Biochemist: The target is the Kringle domain of human Kremen protein 1: ECFTANGADYRGTQNWTALQGGKPCLFWNETFQHPYNTLKYPNGEGGLGEHNYCRNPDGDVSPWCYVAEHEDGVYWKYCEIPAC

The starting binder is a nanobody: DVQLVESGGGLVQPGGSLRLSCAASGFTVSRLMMGWFRQAPGKEREFIGAIAKYGDDTWYAYSEKGRFTISRDNSKNTLYLQMNSLRPEDTAVYYCAASRGHSFSEGLYDYWGQGTLVTVSS

The predicted pose of the binder on its target:
Amino acid sequence: ECFTANGADYRGTQNWTALQGGKPCLFWNETFQHPYNTLKYPNGEGGLGEHNYCRNPDGDVSPWCYVAEHEDGVYWKYCEIPAC
Amino acid sequence: DVQLVESGGGLVQPGGSLRLSCAASGFTVSRLMMGWFRQAPGKEREFIGAIAKYGDDTWYAYSEKGRFTISRDNSKNTLYLQMNSLRPEDTAVYYCAASRGHSFSEGLYDYWGQGTLVTVSS
Repeated sequence: ECFTANGADYRGTQNWTALQGGKPCLFWNETFQHPYNTLKYPNGEGGLGEHNYCRNPDGDVSPWCYVAEHEDGVYWKYCEIPAC
Repeated sequence: DVQLVESGGGLVQPGGSLRLSCAASGFTVSRLMMGWFRQAPGKEREFIGAIAKYGDDTWYAYSEKGRFTISRDNSKNTLYLQMNSLRPEDTAVYYCAASRGHSFSEGLYDYWGQGTLVTVSS
């Protein structure tokens, strides 16, 4: 699966930030401490839903997801997804 | 260098309104998630609301109760907080903040202004 431009239309199923060295994405229906979640966007807006797939709901430069916070404070990452 | 400078604070009567401004330099206000926080004397800093970095979506703290509106003016590189129906418990130093990320948490904002004092008192 691939995407065009900034990936706002990406609806694929990659649920890790990268195939190698990546982190698992958190579920959009469980990230209620953050702006982007299924309570705020209950009707599939931005491709959000009951899944942990990489998405681009805010028009950033690439699809991304939330990750479990580590000691370094990292709580989200861009996803490495092939472009078309 | 990124800088944020708040202004527009002051003394206002209960029920009144104020519009706070946050002038940004070193970045374009539409490229970072920006938010407003406040800190009342003796209390922890609390989230008021935020605006998306590439759109006009906004988020507000539950306790805001529809009284506050966040907006931005890209031509002036400025973020605004319109506060209506002010109450004495709104008395606080108000801070503008910016983040490269996607969170409300104050510990995850990269840039902060110096604050502007709002006093709501009769």

What is the site like?

Structural biologist: It combines the target's aromatic W64, Y66 and W76, on strands, with loops carrying H34, P35, Y36, Y41, Y75 and the acidic D58, D60 and E69. Numbering is sequential along each chain, not an antibody scheme. All structures and outcomes here are computed, with no experimental check. Each round is compared with the reference, the best design so far. Initially that is the starting nanobody, which has no reliable pose.

Biochemist: Does binding survive Y to R at position 54, D to Y at 57, G to I at 101 and H to W at 102?

Structural biologist: No, it is predicted to weaken. Neither design docks convincingly, so contacts cannot explain the effect of these CDR2 and CDR3 mutations.

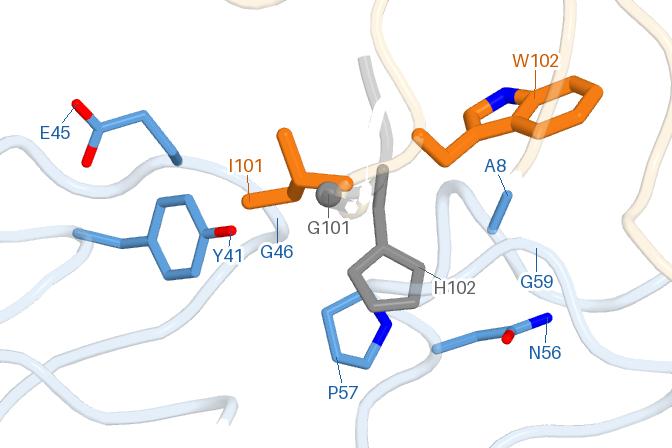
H to W at 102 and G to I at 101, old binder overlaid on the new pose, with old side chains gray, new ones orange and target residues, including Y41 and P57, blue. These views use one predicted model apiece and draw its polar contacts as dashes; the text follows the consensus of the predictions, so the two can differ.

Biochemist: Is binding preserved with K to Y at position 53, D to M at 57 and H to W at 102?

Structural biologist: No, predicted binding is reduced. CDR2 loses charges and CDR3 gains a larger ring, but no dependable pose emerges.

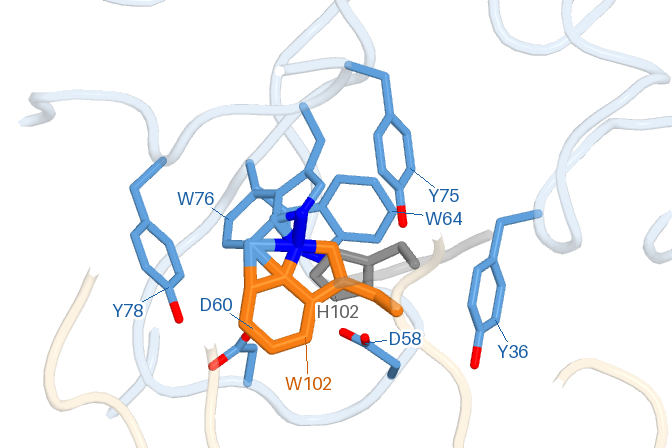
H to W at 102, with target D58, D60 and W64.

Biochemist: Which binds more strongly, the reference or a variant with M to L at position 33, K to G at 53, Y to T at 54 and W to Y at 59?

Structural biologist: The reference, by prediction. These mutations alter CDR1 and shrink CDR2 side chains, with placement still uncertain.

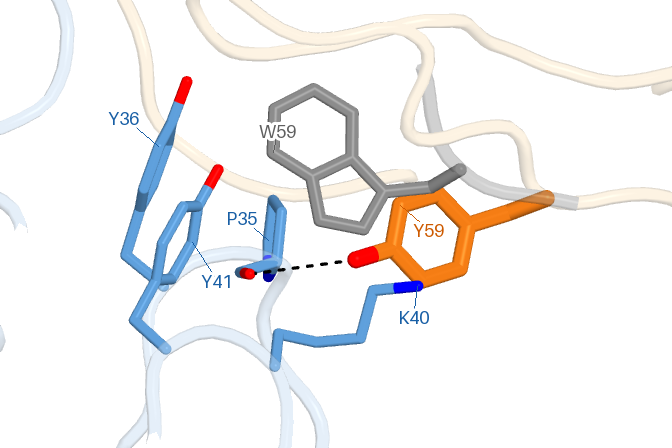
W to Y at 59, with target P35, Y36, K40 and Y41.

Biochemist: I'm considering ordering T to D at position 58, R to K at 100 and G to L at 101. Better or worse?

Structural biologist: Worse; modelled binding drops. CDR2 gains an acid and CDR3 loses a flexible glycine, with no trustworthy pose to interpret. The starting design remains the reference.

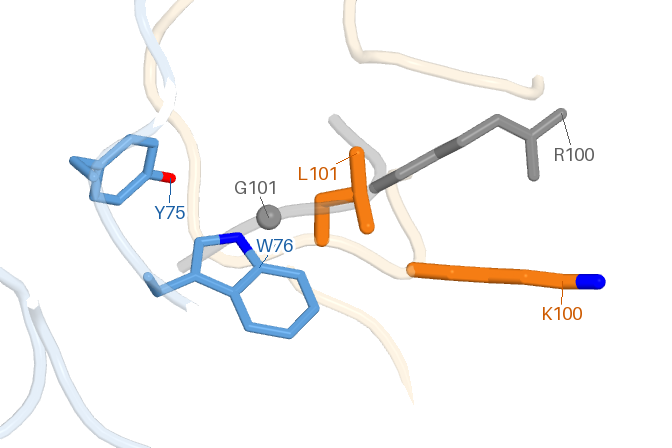
G to L at 101 and R to K at 100, with target Y75 and W76.

Biochemist: My colleague thinks G to R at position 55, F to L at 104 and L to Y at 108 weaken binding. Do they?

Structural biologist: No, predicted binding is stronger, and a credible pose appears. In CDR3, Y108 hydrogen-bonds to target E69 and rests against it and Y75, while L104 meets target P35. In CDR2, R55 grazes target Y41, P57 and D58. Tyrosine offers a ring and hydroxyl that leucine lacks, which may help, though no mutation is isolated. All three carry forward.

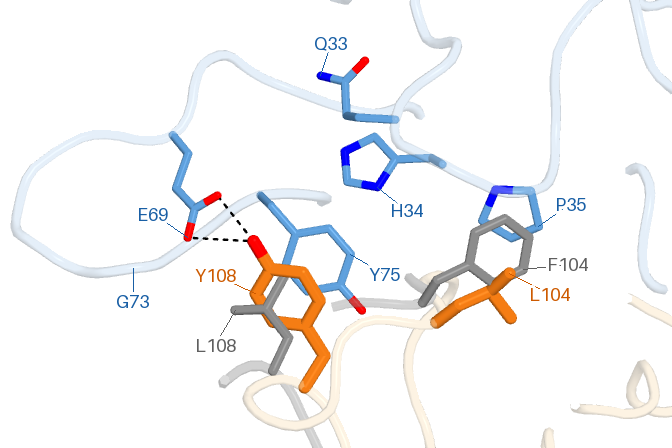
L to Y at 108 and F to L at 104, with target P35, E69 and Y75.

Biochemist: Does binding survive A to F at position 52, R to W at 55, G to L at 101 and H to M at 102?

Structural biologist: No, it weakens greatly in the prediction, and the pose becomes unreliable. The reference's H102 hydrogen-bonds to target D58 and D60 amid W64, Y66 and W76. Methionine cannot replace those side-chain bonds, and bulk at binder positions 52 and 101 may also crowd the interface.

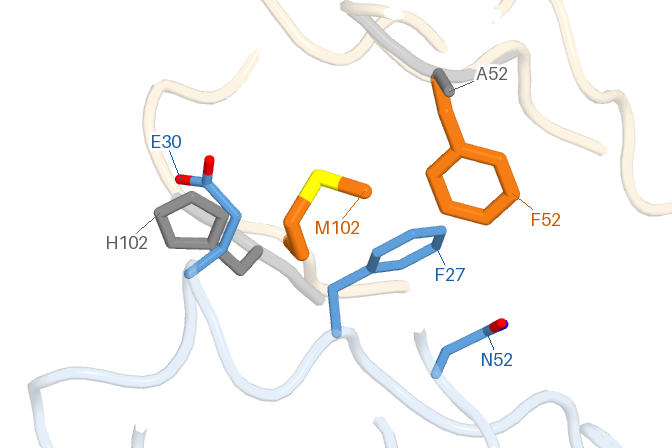
H to M at 102 and A to F at 52, old binder overlaid on the new pose, with target F27, E30 and N52.

Biochemist: Is binding preserved with L to Y at position 32, M to L at 33, D to I at 57 and R to S at 100?

Structural biologist: No, computed binding is reduced. Binder D57 hydrogen-bonds to target Y41, whereas I57 only brushes Y41 and P57. Binder position 33 loses light contact with target P35 and Y36, and 100 with target D60; 32 has no steady contact either way. These losses may outweigh R55's new packing against target D58.

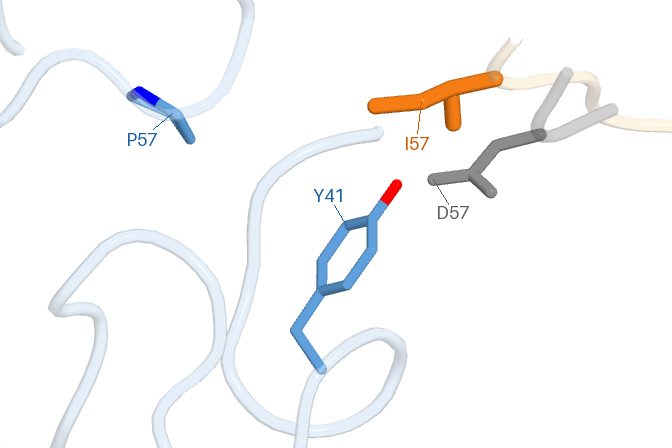
D to I at 57, with target Y41 and P57.

Biochemist: Rank M to A at position 33, R to Y at 55 and D to F at 57, together, against the reference.

Structural biologist: The reference is predicted to bind far more strongly. The variant has no settled placement. It removes a positive charge near target D58 and the hydrogen-bond partner of target Y41, and either could matter.

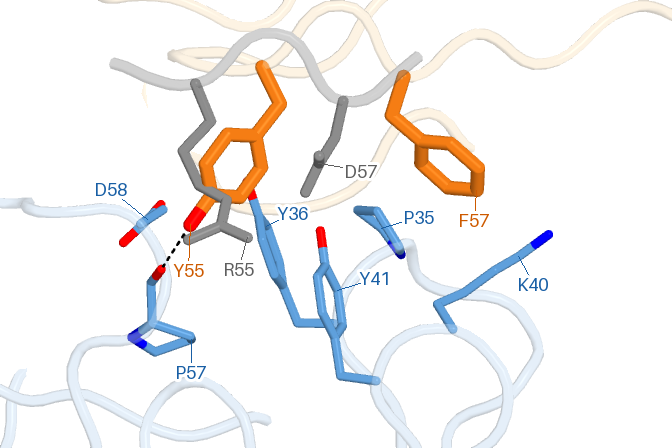
R to Y at 55 and D to F at 57, with target Y41, P57 and D58.

Biochemist: Suppose I order V to L at position 29, Y to R at 54, D to I at 57 and L to F at 104. Better or worse?

Structural biologist: Far worse by prediction, with no dependable pose. In the reference, V29 makes no steady contact, but Y54, D57 and L104 lie against target G59, Y41 and P35 respectively. Disturbing them together probably loosens both CDR2 and CDR3.

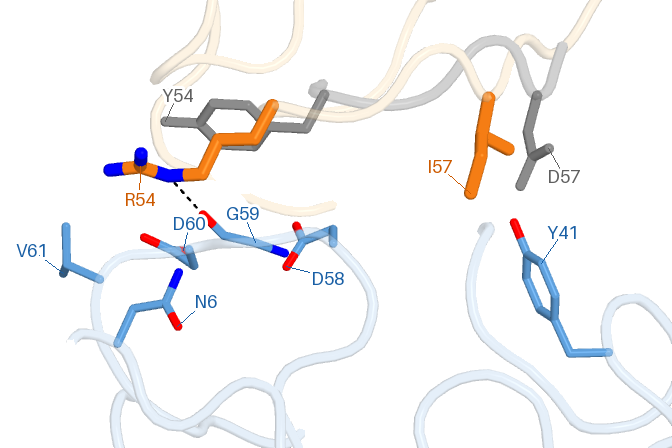
Y to R at 54 and D to I at 57, with target Y41, G59 and D60.

Biochemist: Is my colleague right that D to I at position 57 alone binds more poorly?

Structural biologist: Yes, predicted binding falls sharply and docking becomes uncertain. Isoleucine's side chain cannot hydrogen-bond to target Y41, suggesting that this reference relies on that bond. The milder loss when it came with mutations at 32, 33 and 100 suggests context matters too.

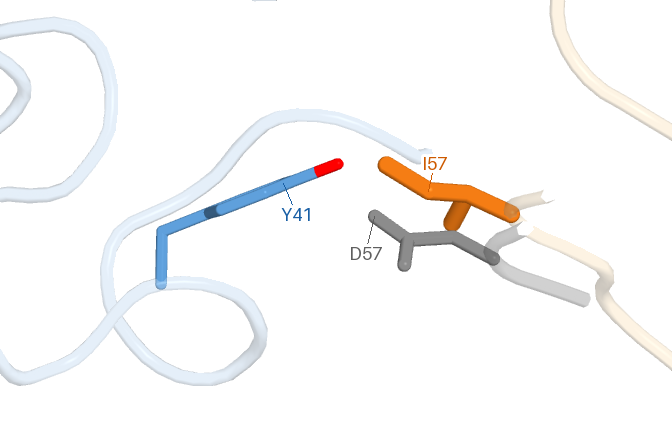
D to I at 57, with target Y41.

Biochemist: Does binding survive Y to I at position 54, G to V at 101, S to H at 103 and L to M at 104?

Structural biologist: No, a large loss is predicted, without a convincing pose. The reference's small S103 fits against target H34 and Y75, hydrogen-bonding to H34 and, through backbone, to Y75. Histidine may not fit there, though the other mutations could contribute.

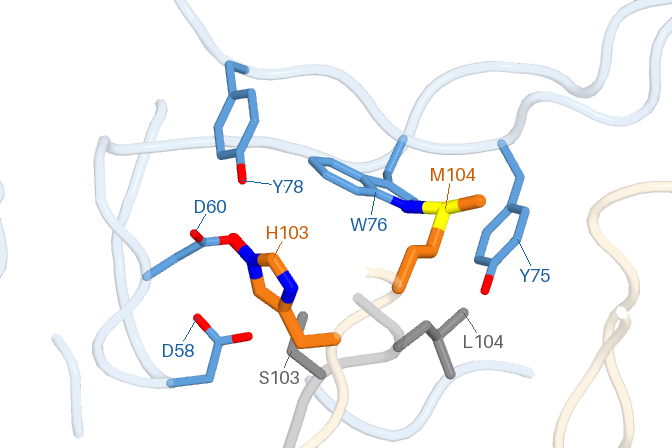
S to H at 103 and L to M at 104, old binder overlaid on the new pose, with target D60, Y75 and W76.

Biochemist: Is binding preserved with L to Y at position 32, Y to S at 54 and Y to L at 108?

Structural biologist: No, modelled binding is greatly reduced and placement is unclear. Leucine cannot keep Y108's hydrogen bond to target E69, and serine offers target G59 less surface than Y54 does. Both are plausible causes.

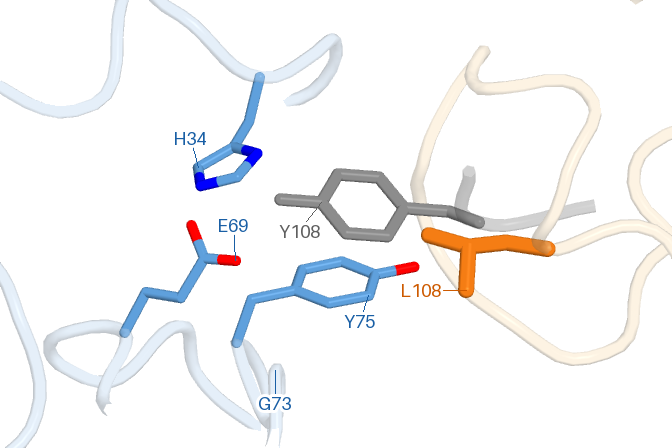
Y to L at 108, with target H34, E69 and Y75.

Biochemist: How does a variant with M to L at position 33, D to I at 57, S to L at 105 and G to R at 107 rank against the reference?

Structural biologist: The variant appears stronger in the prediction and becomes the reference. Binder positions 105 and 107 previously lacked steady contacts; now L105 grazes target Q33 and R107 forms a salt bridge with target E69. Binder K53, R55 and H102 gain packing against target D60, D58 and Y36 respectively. Meanwhile I57 only skims target Y41, L33 loses its light contacts, and W59 leaves target K40. The mutations at 33 and 57 also appeared together in a losing round, so the CDR3 pair probably compensates, perhaps through the new charge pairing.

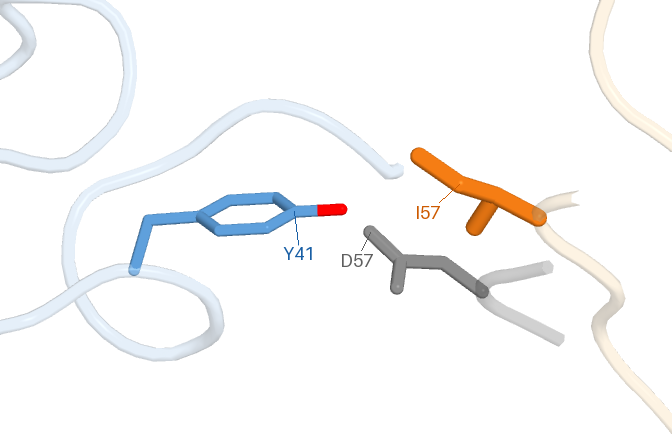
D to I at 57, with target Y41.

Biochemist: I might order A to S at position 52. Better or worse?

Structural biologist: Better; predicted binding improves, and the mutation is kept. Both residues touch target Y36 only lightly, while binder R55 gains packing against target G59. The small hydroxyl may adjust CDR2, but the direct contacts don't explain the gain.

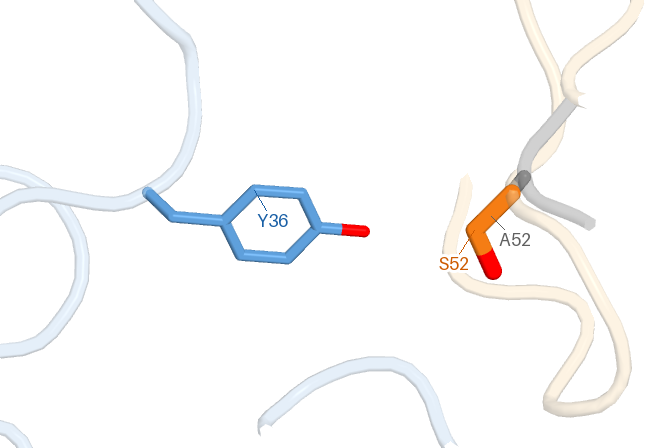
A to S at 52, with target Y36.

Biochemist: My colleague expects poorer binding from K to H at position 53, R to D at 55, H to I at 102 and L to M at 104. Do you agree?

Structural biologist: Yes, it is predicted to be far poorer, with no reliable pose. The mutations remove K53's salt bridge to target D60 and H102's hydrogen bonds to target D58 and D60, and put an acid where R55 meets target D58. All seem ill suited to that acidic loop, though their effects cannot be separated.

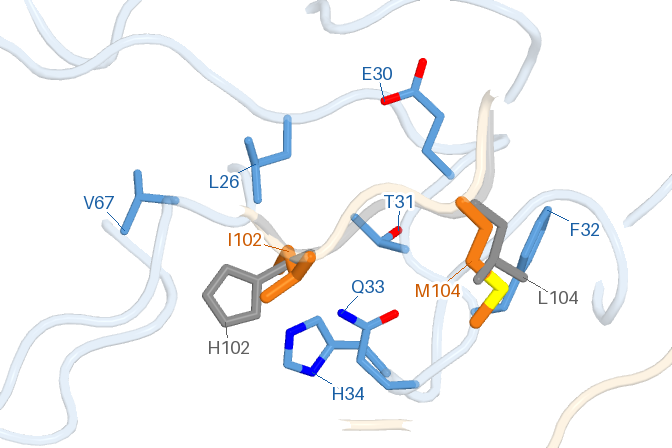
H to I at 102 and L to M at 104, old binder overlaid on the new pose, with target F32, Q33 and H34.

Biochemist: Which design is best overall?

Structural biologist: The one that adds S52 to L33, R55, I57, L104, L105, R107 and Y108. It is predicted to bind far better than the start, with moderate confidence in its interface: DVQLVESGGGLVQPGGSLRLSCAASGFTVSRLLMGWFRQAPGKEREFIGAISKYRDITWYAYSEKGRFTISRDNSKNTLYLQMNSLRPEDTAVYYCAASRGHSLLERYYDYWGQGTLVTVSS

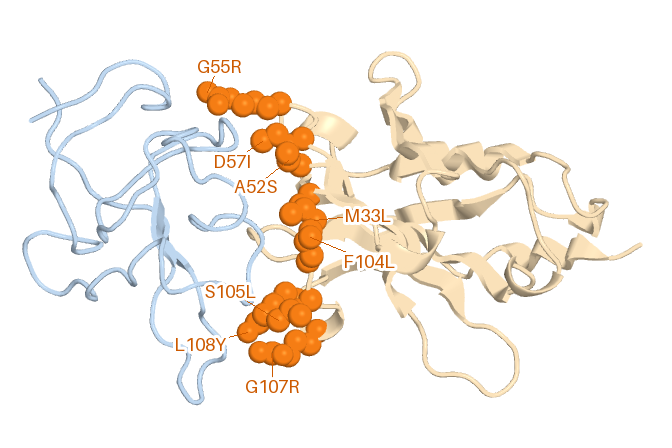
The final complex, target pale blue and binder pale orange, with side chains that differ from the start as orange spheres.

Biochemist: What does this target want from a binder?

Structural biologist: The predictions favor positive charges and hydrogen-bonding groups facing its acids, with packing against its rings. In CDR3, that means a polar ring, H102, among the target's aromatics and reaching its D58 and D60; a small hydroxyl, S103, beside target H34; aliphatic L104 against target P35; and R107 and Y108 at target E69. In CDR2, they favor small S52, basic K53 and R55 with aromatic Y54 along the target's D58 to D60 loop, and W59 against target P35 and Y36.

They disfavor hydrophobic replacements for H102, bulk at binder positions 52, 101 or 103, and acid at 55, although those lessons come from combined mutations. At binder position 57, they favor keeping aspartate's hydrogen bond to target Y41 unless contacts elsewhere make up for its loss.